The target is glutaredoxin-C13 from Arabidopsis thaliana, a member of a family of small thioredoxin-fold proteins. The site is a patch of helices, strands and loops, mostly in the C-terminal half of the chain, and the binder is an antibody Fv. Nothing here is measured: every structure and every effect on binding is a prediction.

Target sequence: MDKVMRMSSEKGVVIFTKSSCCLCYAVQILFRDLRVQPTIHEIDNDPDCREIEKALLRLGCSTAVPAVFVGGKLVGSTNEVMSLHLSGSLVPLIKPYQSILY

Starting design: VH: EVQLVESGGGLVKPGGSLKLSCAASGFTFSDYWMSWVRQTPEKRLELVAHIEFDDSNKYYPDTVKGRFTISRDNAKNTLYLQMSSLKSEDTAMYYCTRVQGQLNPLDYWGQGTTLTVSS VL: DIVMTQSHKFMSTSVGDRVSITCKASQDIGIWVAWYQQRPGQSPKLLIYSNAIRHTGVPDRFTGSGSGTDFTFTISSVQAEDLAVYYCQQALNNLLTFGGGTKLEIK

Structure prediction before any mutation:
């Protein structure tokens, strides 16, 4: 738990991913299209991968990955992020972290 | 099926004490934060106590701080609320609730147990 | 404490109408609001969390919108079973606070 809290506390948008997760890739593309450069924690190579997954589920994620944090607070997994985007709630949340990078 | 069953409510005189219990089933109890929420006769909802995964992190509003104690027994899948120095303002329906982790919605509610504090 | 205010205690509507219930937070709470339905004689039931996300099994006619301090809960086509009290709740921090409730009456 403490490891996940430290990893998720970074400024801006933080996404926990696995390399085999196609929905993780879709979520990353969404943030890039919204002009946000997320910090990616790919947990496949972490020796604590299983414990990180358990911690993400206990924090309220519907699936362990993708797990999205904005400003250090959990937003959720794919369903939560997409629901927020379609409702127009995602952009106001991430606006402080948007950049003008190409 | 997620179930939360409260018990222990009743009639108590001002200054008295009472302990509520909530039996949880249908989910891994130790993986969830839990809360007690009360509904007053005026139908207002008020957080009474909030507890994370174990007894280490507990939160109370000022209205009950020092008088109420939330606790949990993860081995027995049971949530508790010890209430003391009861006041007439504590008269309410008390709900056991499950918290969806750090997102903080109360995704399941029990049926409630009634506390009446009256002379 | 974050105060949640629902300015309308009562609202009257008819089956098939669109109805919106408002909630105002005393400070910026981002998207961190939840909405509950309490039908007569029942416990509250989670409908919406994180402003716009429907809880499992909640019909599409229930939606949430807003951000910051001003939030709206909308029923797009009211059904007879939607007779209930609706509560907003701030979910930003662990000292959860609720609005005073808005009772929806079906004409």
């Amino acid at each position: 738990m403490d490891k996940v809290m430290r990893m998720s506390s970074e400024k801006g948008v933080v996404i926990f991913t696995k390399s085999s997760c196609c929905l993780c890739y879709a979520v990353q593309i969404l943030f890039r299209d919204l002009r946000v450069q997320p910090t990616i924690h790919e947990i496949d190579n972490d020796p604590d991968c299983r414990e990180i997954e358990k911690a993400l589920l206990r924090l309220g994620c519907s699936t362990a990955v993708p797990a999205v944090f904005v400003g250090g607070k959990l937003v959720g997994s794919t369903n939560e992020v997409m629901s927020l985007h379609l409702s127009g709630s995602l952009v106001p949340l991430i606006k402080p972290y948007q950049s003008i990078l190409y | 099926e997620v179930q939360l069953v409260e018990s222990g409510g009743g009639l108590v005189k001002p200054g008295g004490s009472l302990k509520l219990s909530c039996a949880a089933s249908g989910f891994t109890f130790s993986d969830y934060w839990m809360s007690w929420v009360r509904q007053t006769p005026e139908k207002r909802l008020e957080l009474v106590a909030h507890i994370e995964f174990d007894d280490s992190n507990k939160y109370y509003p000022d209205t009950v701080k020092g008088r109420f104690t939330i606790s949990r027994d993860n081995a027995k899948n049971t949530l508790y609320l010890q209430m003391s120095s009861l006041k007439s303002e504590d008269t309410a329906m008390y709900y056991c609730t499950r918290v969806q982790g750090q997102l903080n919605p109360l995704d399941y509610w029990g049926q409630g147990t009634t506390l009446t504090v009256s002379s | 404490d974050i105060v949640m205010t629902q300015s309308h205690k009562f609202m009257s509507t008819s089956v098939g109408d669109r109805v919106s219930i408002t909630c105002k937070a005393s400070q910026d709470i981002g998207i961190w609001v939840a909405w509950y339905q309490q039908r007569p004689g029942q416990s509250p039931k989670l409908l919406i969390y994180s402003n716009a996300i429907r809880h499992t099994g909640v019909p599409d006619r229930f939606t949430g919108s807003g951000s910051g301090t001003d939030f709206t809960f909308t029923i797009s086509s009211v059904q007879a079973e939607d007779l209930a009290v609706y509560y907003c709740q701030q979910a930003l921090n662990n000292l959860l606070t609720f609005g005073g409730g808005t009772k929806l009456e079906i004409k």

Numbering runs sequentially along each chain and follows no antibody scheme. Binder residues carry VH or VL, and all others belong to the target. Each round is compared with the reference, the best design so far, beginning with the starting design.

Round 1 is VH Leu103→Phe, in CDR-H3, where the leucine rests against the target's strand at Leu74 and Val75. The change likely makes the Fv a much looser binder than the reference. The variant has no reliable pose, so its contacts cannot be read. A rigid ring may not fit the space that leucine fills.

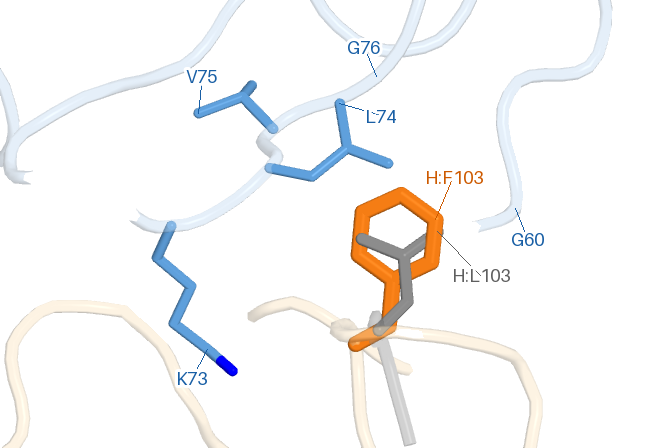
VH Leu103→Phe near target Lys73, Leu74 and Val75, with the old side chain gray, the new one orange and target residues blue. These views use one predicted model apiece and draw its polar contacts as dashes; a bond that most other predictions lack is treated as absent in the text.

Round 2 tries VH Gln100→His. This CDR-H3 glutamine only grazes Leu59 and Gly60. Introducing histidine is predicted to leave binding intact. The ring settles against Gly60, apparently adding too little to matter, and the reference stays.

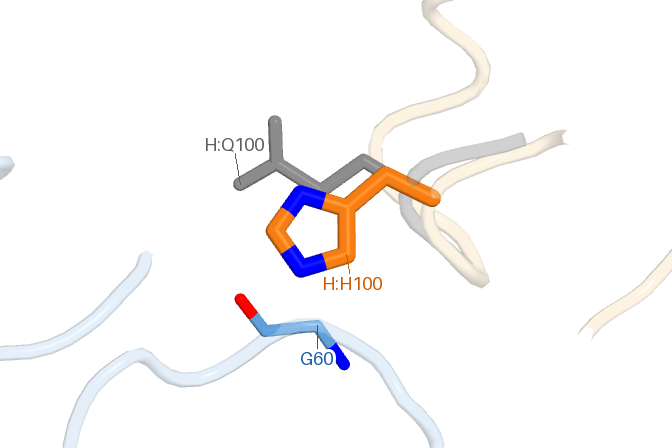
VH Gln100→His beside target Gly60.

Round 3 pairs VH Phe53→Gly + VL Ser50→Thr. The CDR-H2 phenylalanine lies against Met1 and Arg58, while the CDR-L2 serine brushes Leu84. In this mutant, predicted binding is greatly diminished, and no dependable pose emerges. Glycine removes a ring suited to covering methionine and arginine, a plausible cost, but threonine's extra methyl could also contribute.

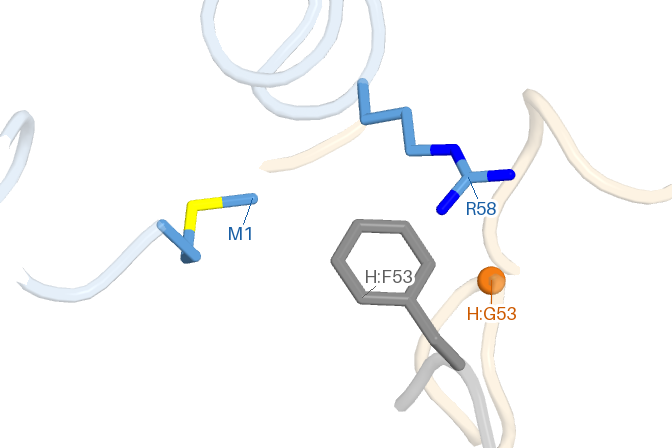
VH Phe53→Gly with target Met1 and Arg58.

Round 4 is VH Phe53→Asp + VL Tyr49→Asn, replacing the same ring and a framework tyrosine that hydrogen-bonds to Glu80. The pair is notable for severely impairing modelled binding. The placement of the Fv becomes uncertain. Aspartate might pair with Arg58 but cannot replace a broad nonpolar face, and asparagine is probably too short to reach Glu80. Either loss could be responsible.

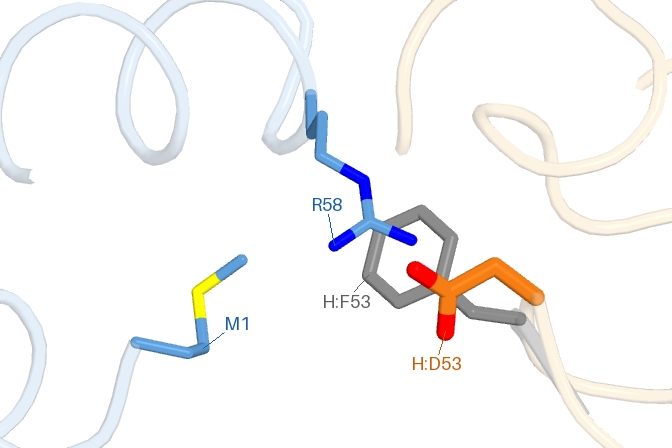
VH Phe53→Asp laid onto the earlier design's pose, with target Met1 and Arg58.

Round 5 combines VH Ser30→Gln + VL Trp32→Met. In CDR-H1, the serine's backbone hydrogen-bonds to Arg58; in CDR-L1, the tryptophan covers Lys73 and Val75. Swap these in and the Fv is expected to end up a far weaker binder, without a settled pose. Trading the flat indole for a flexible chain is the likelier cause, since glutamine keeps the same backbone, though neither change is isolated.

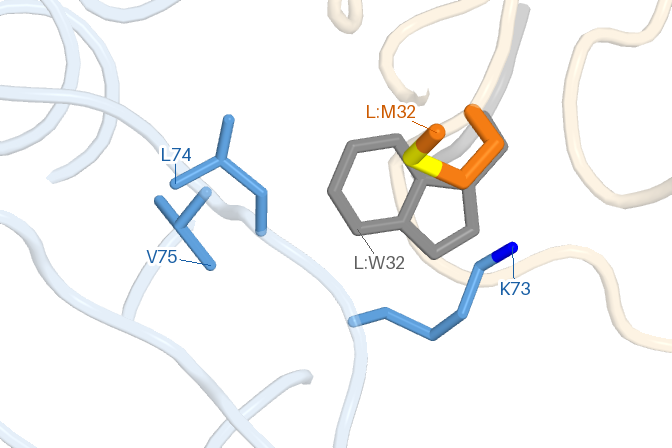
VL Trp32→Met with target Lys73, Leu74 and Val75.

Round 6 makes VH Gly101→Ala, at a CDR-H3 position in faint contact with Arg58 and Leu59. This likely makes the binder neither tighter nor looser. Alanine meets Leu59 and VH Gln102 reaches Met5. However, the backbone bond from VH Gln102 to Leu59 disappears, as do the contacts of VH Leu103 with Val75 and VL Tyr49 with Glu80. Gains and losses seem to cancel, and glycine stays.

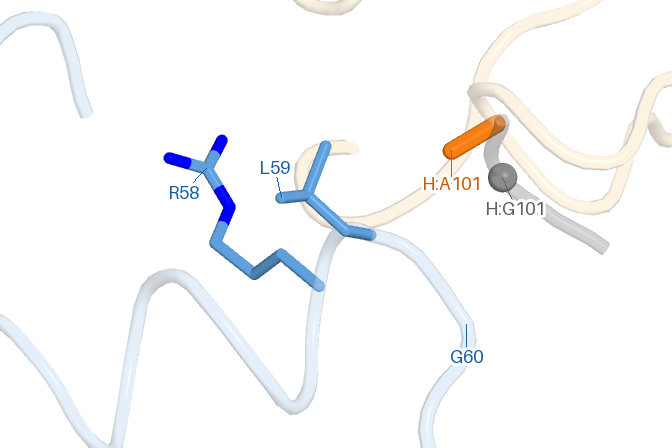
VH Gly101→Ala with target Arg58, Leu59 and Gly60.

Round 7 tests VL Ser50→Asp, replacing the serine that skims Leu84. Introducing aspartate is predicted to lower binding sharply, and no trustworthy pose remains. A charge may be hard to bury beside this nonpolar surface, with acidic Glu80 nearby. Alternatively, the spot may simply be tight, which would also fit the threonine result in round 3.

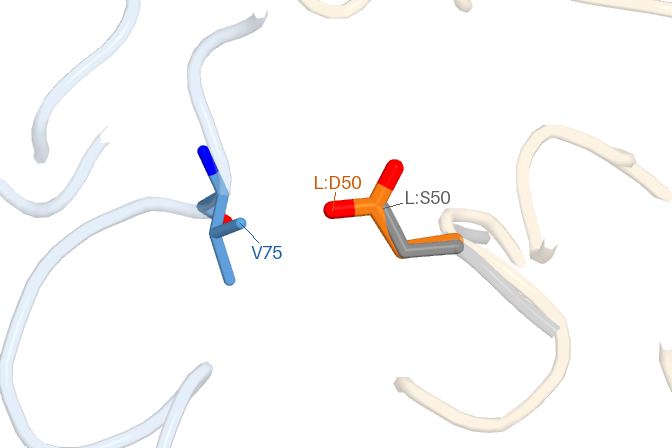
VL Ser50→Asp near target Val75.

Round 8 joins VL Ile31→Leu + VL Asn51→Arg. The CDR-L1 isoleucine sits against Leu84 and Leu93, and the CDR-L2 asparagine hydrogen-bonds to Ser89. The mutant's computed binding is heavily diminished, with its position on the target unresolved. A long, charged arginine may suit this leucine-rich surface poorly, or the altered branching at VL 31 may spoil the fit.

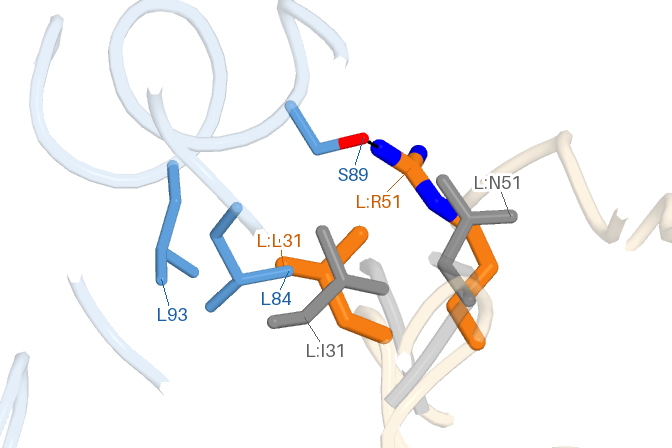
VL Ile31→Leu + VL Asn51→Arg with target Leu84, Ser89 and Leu93.

Round 9 is VH Pro105→Ala + VL Leu92→Tyr. The CDR-H3 proline has no lasting target contact, and the CDR-L3 leucine hardly meets Lys73. The pair merits attention because it improves predicted binding, and it becomes the reference. Tyrosine lies along Lys73 and hydrogen-bonds to it through its backbone. VL Trp32 gains Leu93 and a hydrogen bond to the Leu74 backbone. VL Trp32 and VH Leu103 both leave Val75, and VH Gln102 loses its bond to Lys73. An aromatic face suits lysine's long aliphatic stem, but the alanine, though still without steady contact, may help by relaxing its loop.

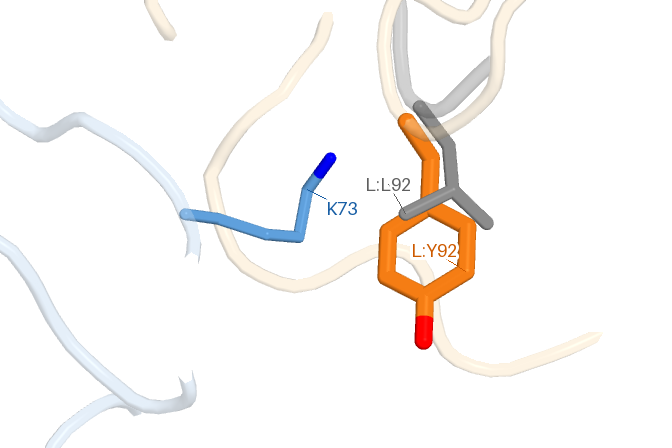
VL Leu92→Tyr beside target Lys73.

Round 10 takes VL Ala52→Leu + VL Ile53→Phe, in CDR-L2. The alanine just reaches Leu84 and Ser87, and the isoleucine leans on Glu80. With both swapped in, the Fv is expected to be a stronger binder, and the pair is carried forward. Leucine now presses against Leu84, and phenylalanine spans Glu80, Ser83 and Leu84. VH Gln102 gains a bond to the Gly72 backbone, while VL Asn51 loses its bond to Ser89. Fuller nonpolar coverage of this helix probably outweighs that loss.

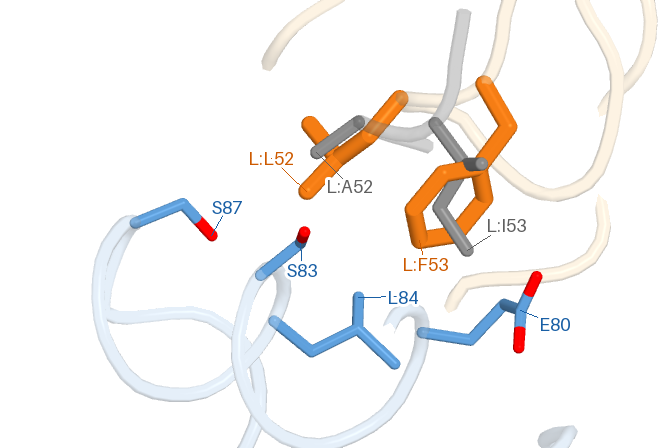
VL Ala52→Leu + VL Ile53→Phe with target Glu80, Ser83, Leu84 and Ser87.

Round 11 applies VL Phe53→Tyr + VL Tyr92→Asn to the rings lying on that helix and on Lys73. The pair likely makes the binder much looser than the reference. The new tyrosine keeps Glu80 and hydrogen-bonds to its backbone, but gives up Ser83 and Leu84. Asparagine retains the backbone bond to Lys73 without lying along it. Both positions lose nonpolar contact, and the hydrogen bonds apparently cannot compensate.

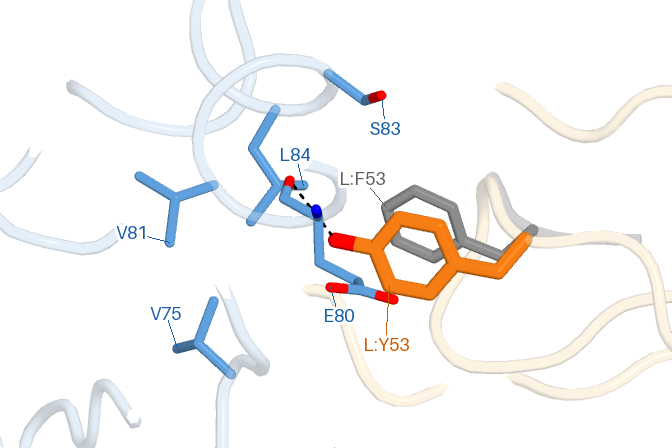
VL Phe53→Tyr near target Glu80, Ser83 and Leu84.

Round 12 is VL Trp32→Tyr + VL Phe53→Asn. The tryptophan touches Lys73 and Leu93 and bonds to the Leu74 backbone; the phenylalanine covers Glu80, Ser83 and Leu84. Introducing both is predicted to lower binding steeply. No reliable pose is found. Tyrosine lacks the indole's breadth and its NH, and asparagine offers little to Leu84, so either could explain the drop.

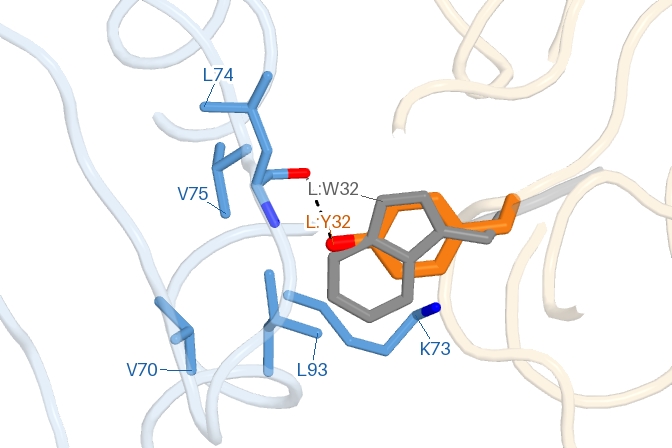
VL Trp32→Tyr with target Val70, Lys73, Leu74, Val75 and Leu93.

Round 13 tries VL Asn51→Leu, where the asparagine now only skirts Ser89. Modelled binding of the mutant is enhanced, and it becomes the reference. Leucine makes just glancing contact with Leu84 and Ser89, so the contacts do not explain the gain. Perhaps a nonpolar group sits more comfortably here than an amide that has lost its partner.

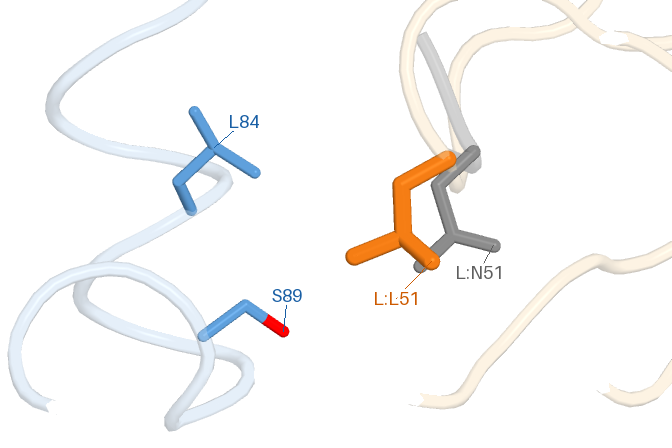
VL Asn51→Leu with target Leu84 and Ser89.

Round 14 brings VH Ser30→His + VL Gly30→Asn. The serine has its backbone bond to Arg58, and the CDR-L1 glycine lies at the edge of Leu93. The point of interest is that the pair impairs predicted binding. Histidine keeps the bond, while asparagine meets Leu93 and VL Ile31 loses it. A polar group displacing a hydrophobic one may be the cost, though histidine is not cleared.

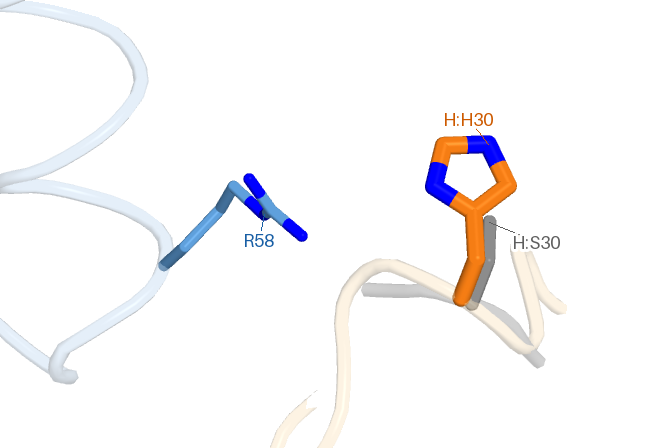
VH Ser30→His with target Arg58.

Round 15 is VH Leu103→Ala + VL Leu51→Ile. The VH leucine now sits against Gly60 and Leu74, and the VL leucine lightly meets Leu84 and Ser89. Swap in the pair and the Fv is predicted to be a far weaker binder. Alanine holds no steady contact, isoleucine only brushes Ser89, and both VH Gln102 and VL Trp32 lose their bonds to the Leu74 backbone. Together with round 1, this suggests VH 103 needs a leucine-sized group, although the isoleucine may share the blame.

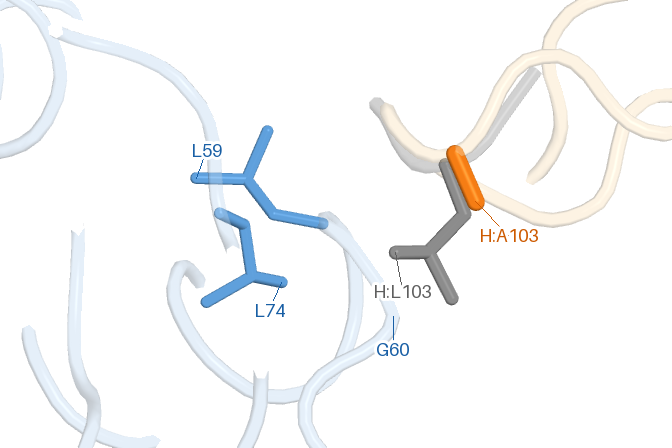
VH Leu103→Ala with target Leu59, Gly60 and Leu74.

Round 16 makes VH Gln102→Phe. The glutamine contacts Leu59 and Leu74, bonding backbone to backbone with the first and through its side chain to the backbone of the second. The change likely makes the binder looser. Phenylalanine keeps the Leu59 bond and touches Met5, Leu59, Phe69 and Leu74, while VH Phe53 gains Leu59. A ring cannot make the bond to Leu74, however, and that bond seems worth more than the added nonpolar contact.

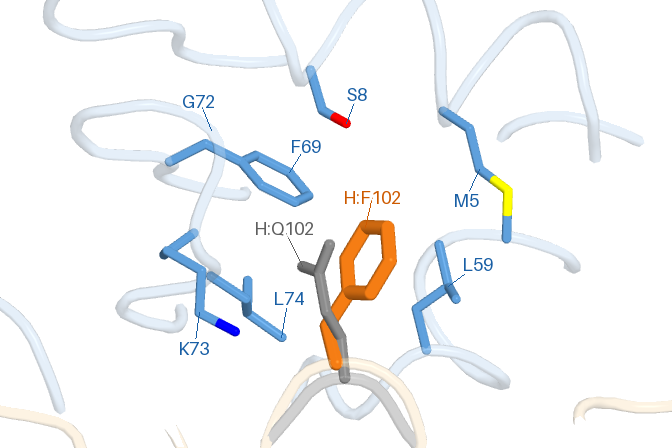
VH Gln102→Phe among target Met5, Leu59, Phe69 and Leu74.

Round 17 pairs VH Asp31→Glu + VH Gly101→Ser. The CDR-H1 aspartate lies against Arg58 in a salt bridge, and the glycine grazes Arg58 and Leu59. Introducing the pair is expected to lower binding. Glutamate still touches Arg58 but loses the salt bridge, perhaps through its extra length. Serine bonds to the Arg58 backbone and meets Leu59, yet VH Gln102 lets go of Leu74. The new contacts appear to be a poor exchange.

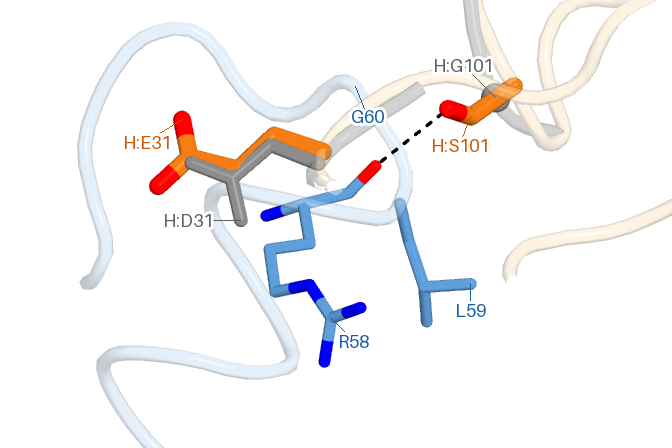
VH Asp31→Glu + VH Gly101→Ser with target Arg58, Leu59 and Gly60.

Round 18 is VH Ser30→Thr + VH Gln100→His, replacing the serine bonded to Arg58 and the glutamine close to Leu59 and Gly60. In this mutant, computed binding is greatly diminished. Threonine keeps the backbone bond and VL Ala91 gains one to Lys73, but histidine finds no stable contact. VH Gln102 loses its Leu59 bond and its packing with Leu74, and VH Leu103 leaves Gly60, suggesting a displaced CDR-H3. Histidine alone was neutral in round 2, but on an earlier reference, so the cause remains open.

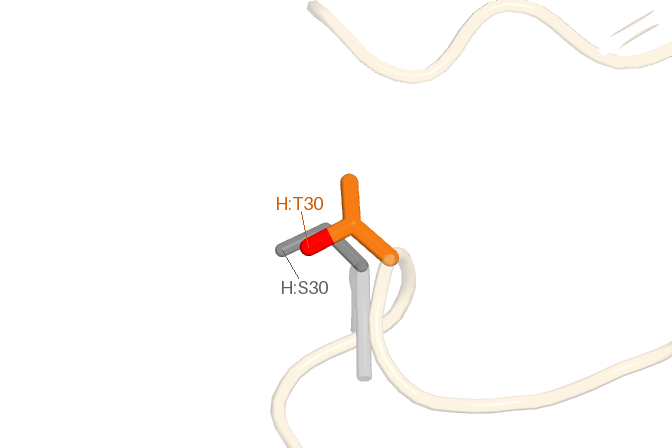
VH Ser30→Thr, with no target residue close enough to be drawn.

The best design is the round 13 reference, which carries VH Pro105→Ala + VL Asn51→Leu + VL Ala52→Leu + VL Ile53→Phe + VL Leu92→Tyr. It is predicted to bind far better than the starting design, with a confidently modelled interface.

Final design: VH: EVQLVESGGGLVKPGGSLKLSCAASGFTFSDYWMSWVRQTPEKRLELVAHIEFDDSNKYYPDTVKGRFTISRDNAKNTLYLQMSSLKSEDTAMYYCTRVQGQLNALDYWGQGTTLTVSS VL: DIVMTQSHKFMSTSVGDRVSITCKASQDIGIWVAWYQQRPGQSPKLLIYSLLFRHTGVPDRFTGSGSGTDFTFTISSVQAEDLAVYYCQQAYNNLLTFGGGTKLEIK

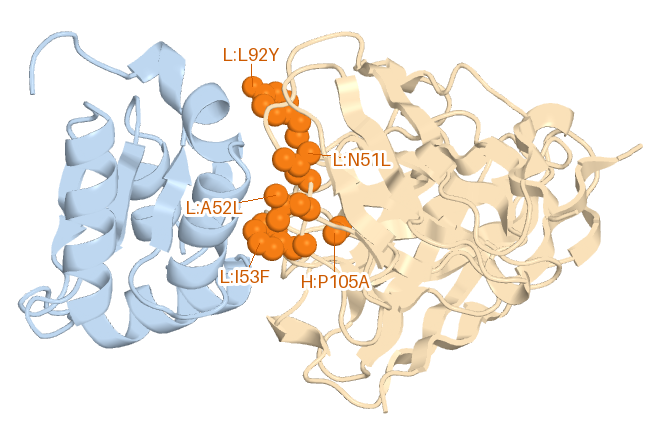
The whole final complex, with the target pale blue, the binder pale orange and side chains that differ from the start as orange spheres.

Against this target, the predictions favor precise polar contacts at Arg58 and the Leu74 backbone, supported by fitted nonpolar side chains. Arg58 is served by aspartate at VH 31, the backbone of VH Ser30 and phenylalanine at VH 53, which also covers Met1. The Leu74 backbone takes hydrogen bonds from glutamine at VH 102 and tryptophan at VL 32, with leucine at VH 103 alongside. Lys73 suits the aromatic faces of VL Trp32 and VL Tyr92. The surface around Leu84 and Leu93 favors isoleucine at VL 31, leucines at VL 51 and 52, and phenylalanine at VL 53. Many of these preferences rest on paired changes and are less certain individually.

The predictions argue against aspartate at VL 50, a ring at VH 102 or 103, and smaller or more polar replacements for the interface aromatics. Added contact is a poor bargain when it costs a hydrogen bond to the Leu74 backbone.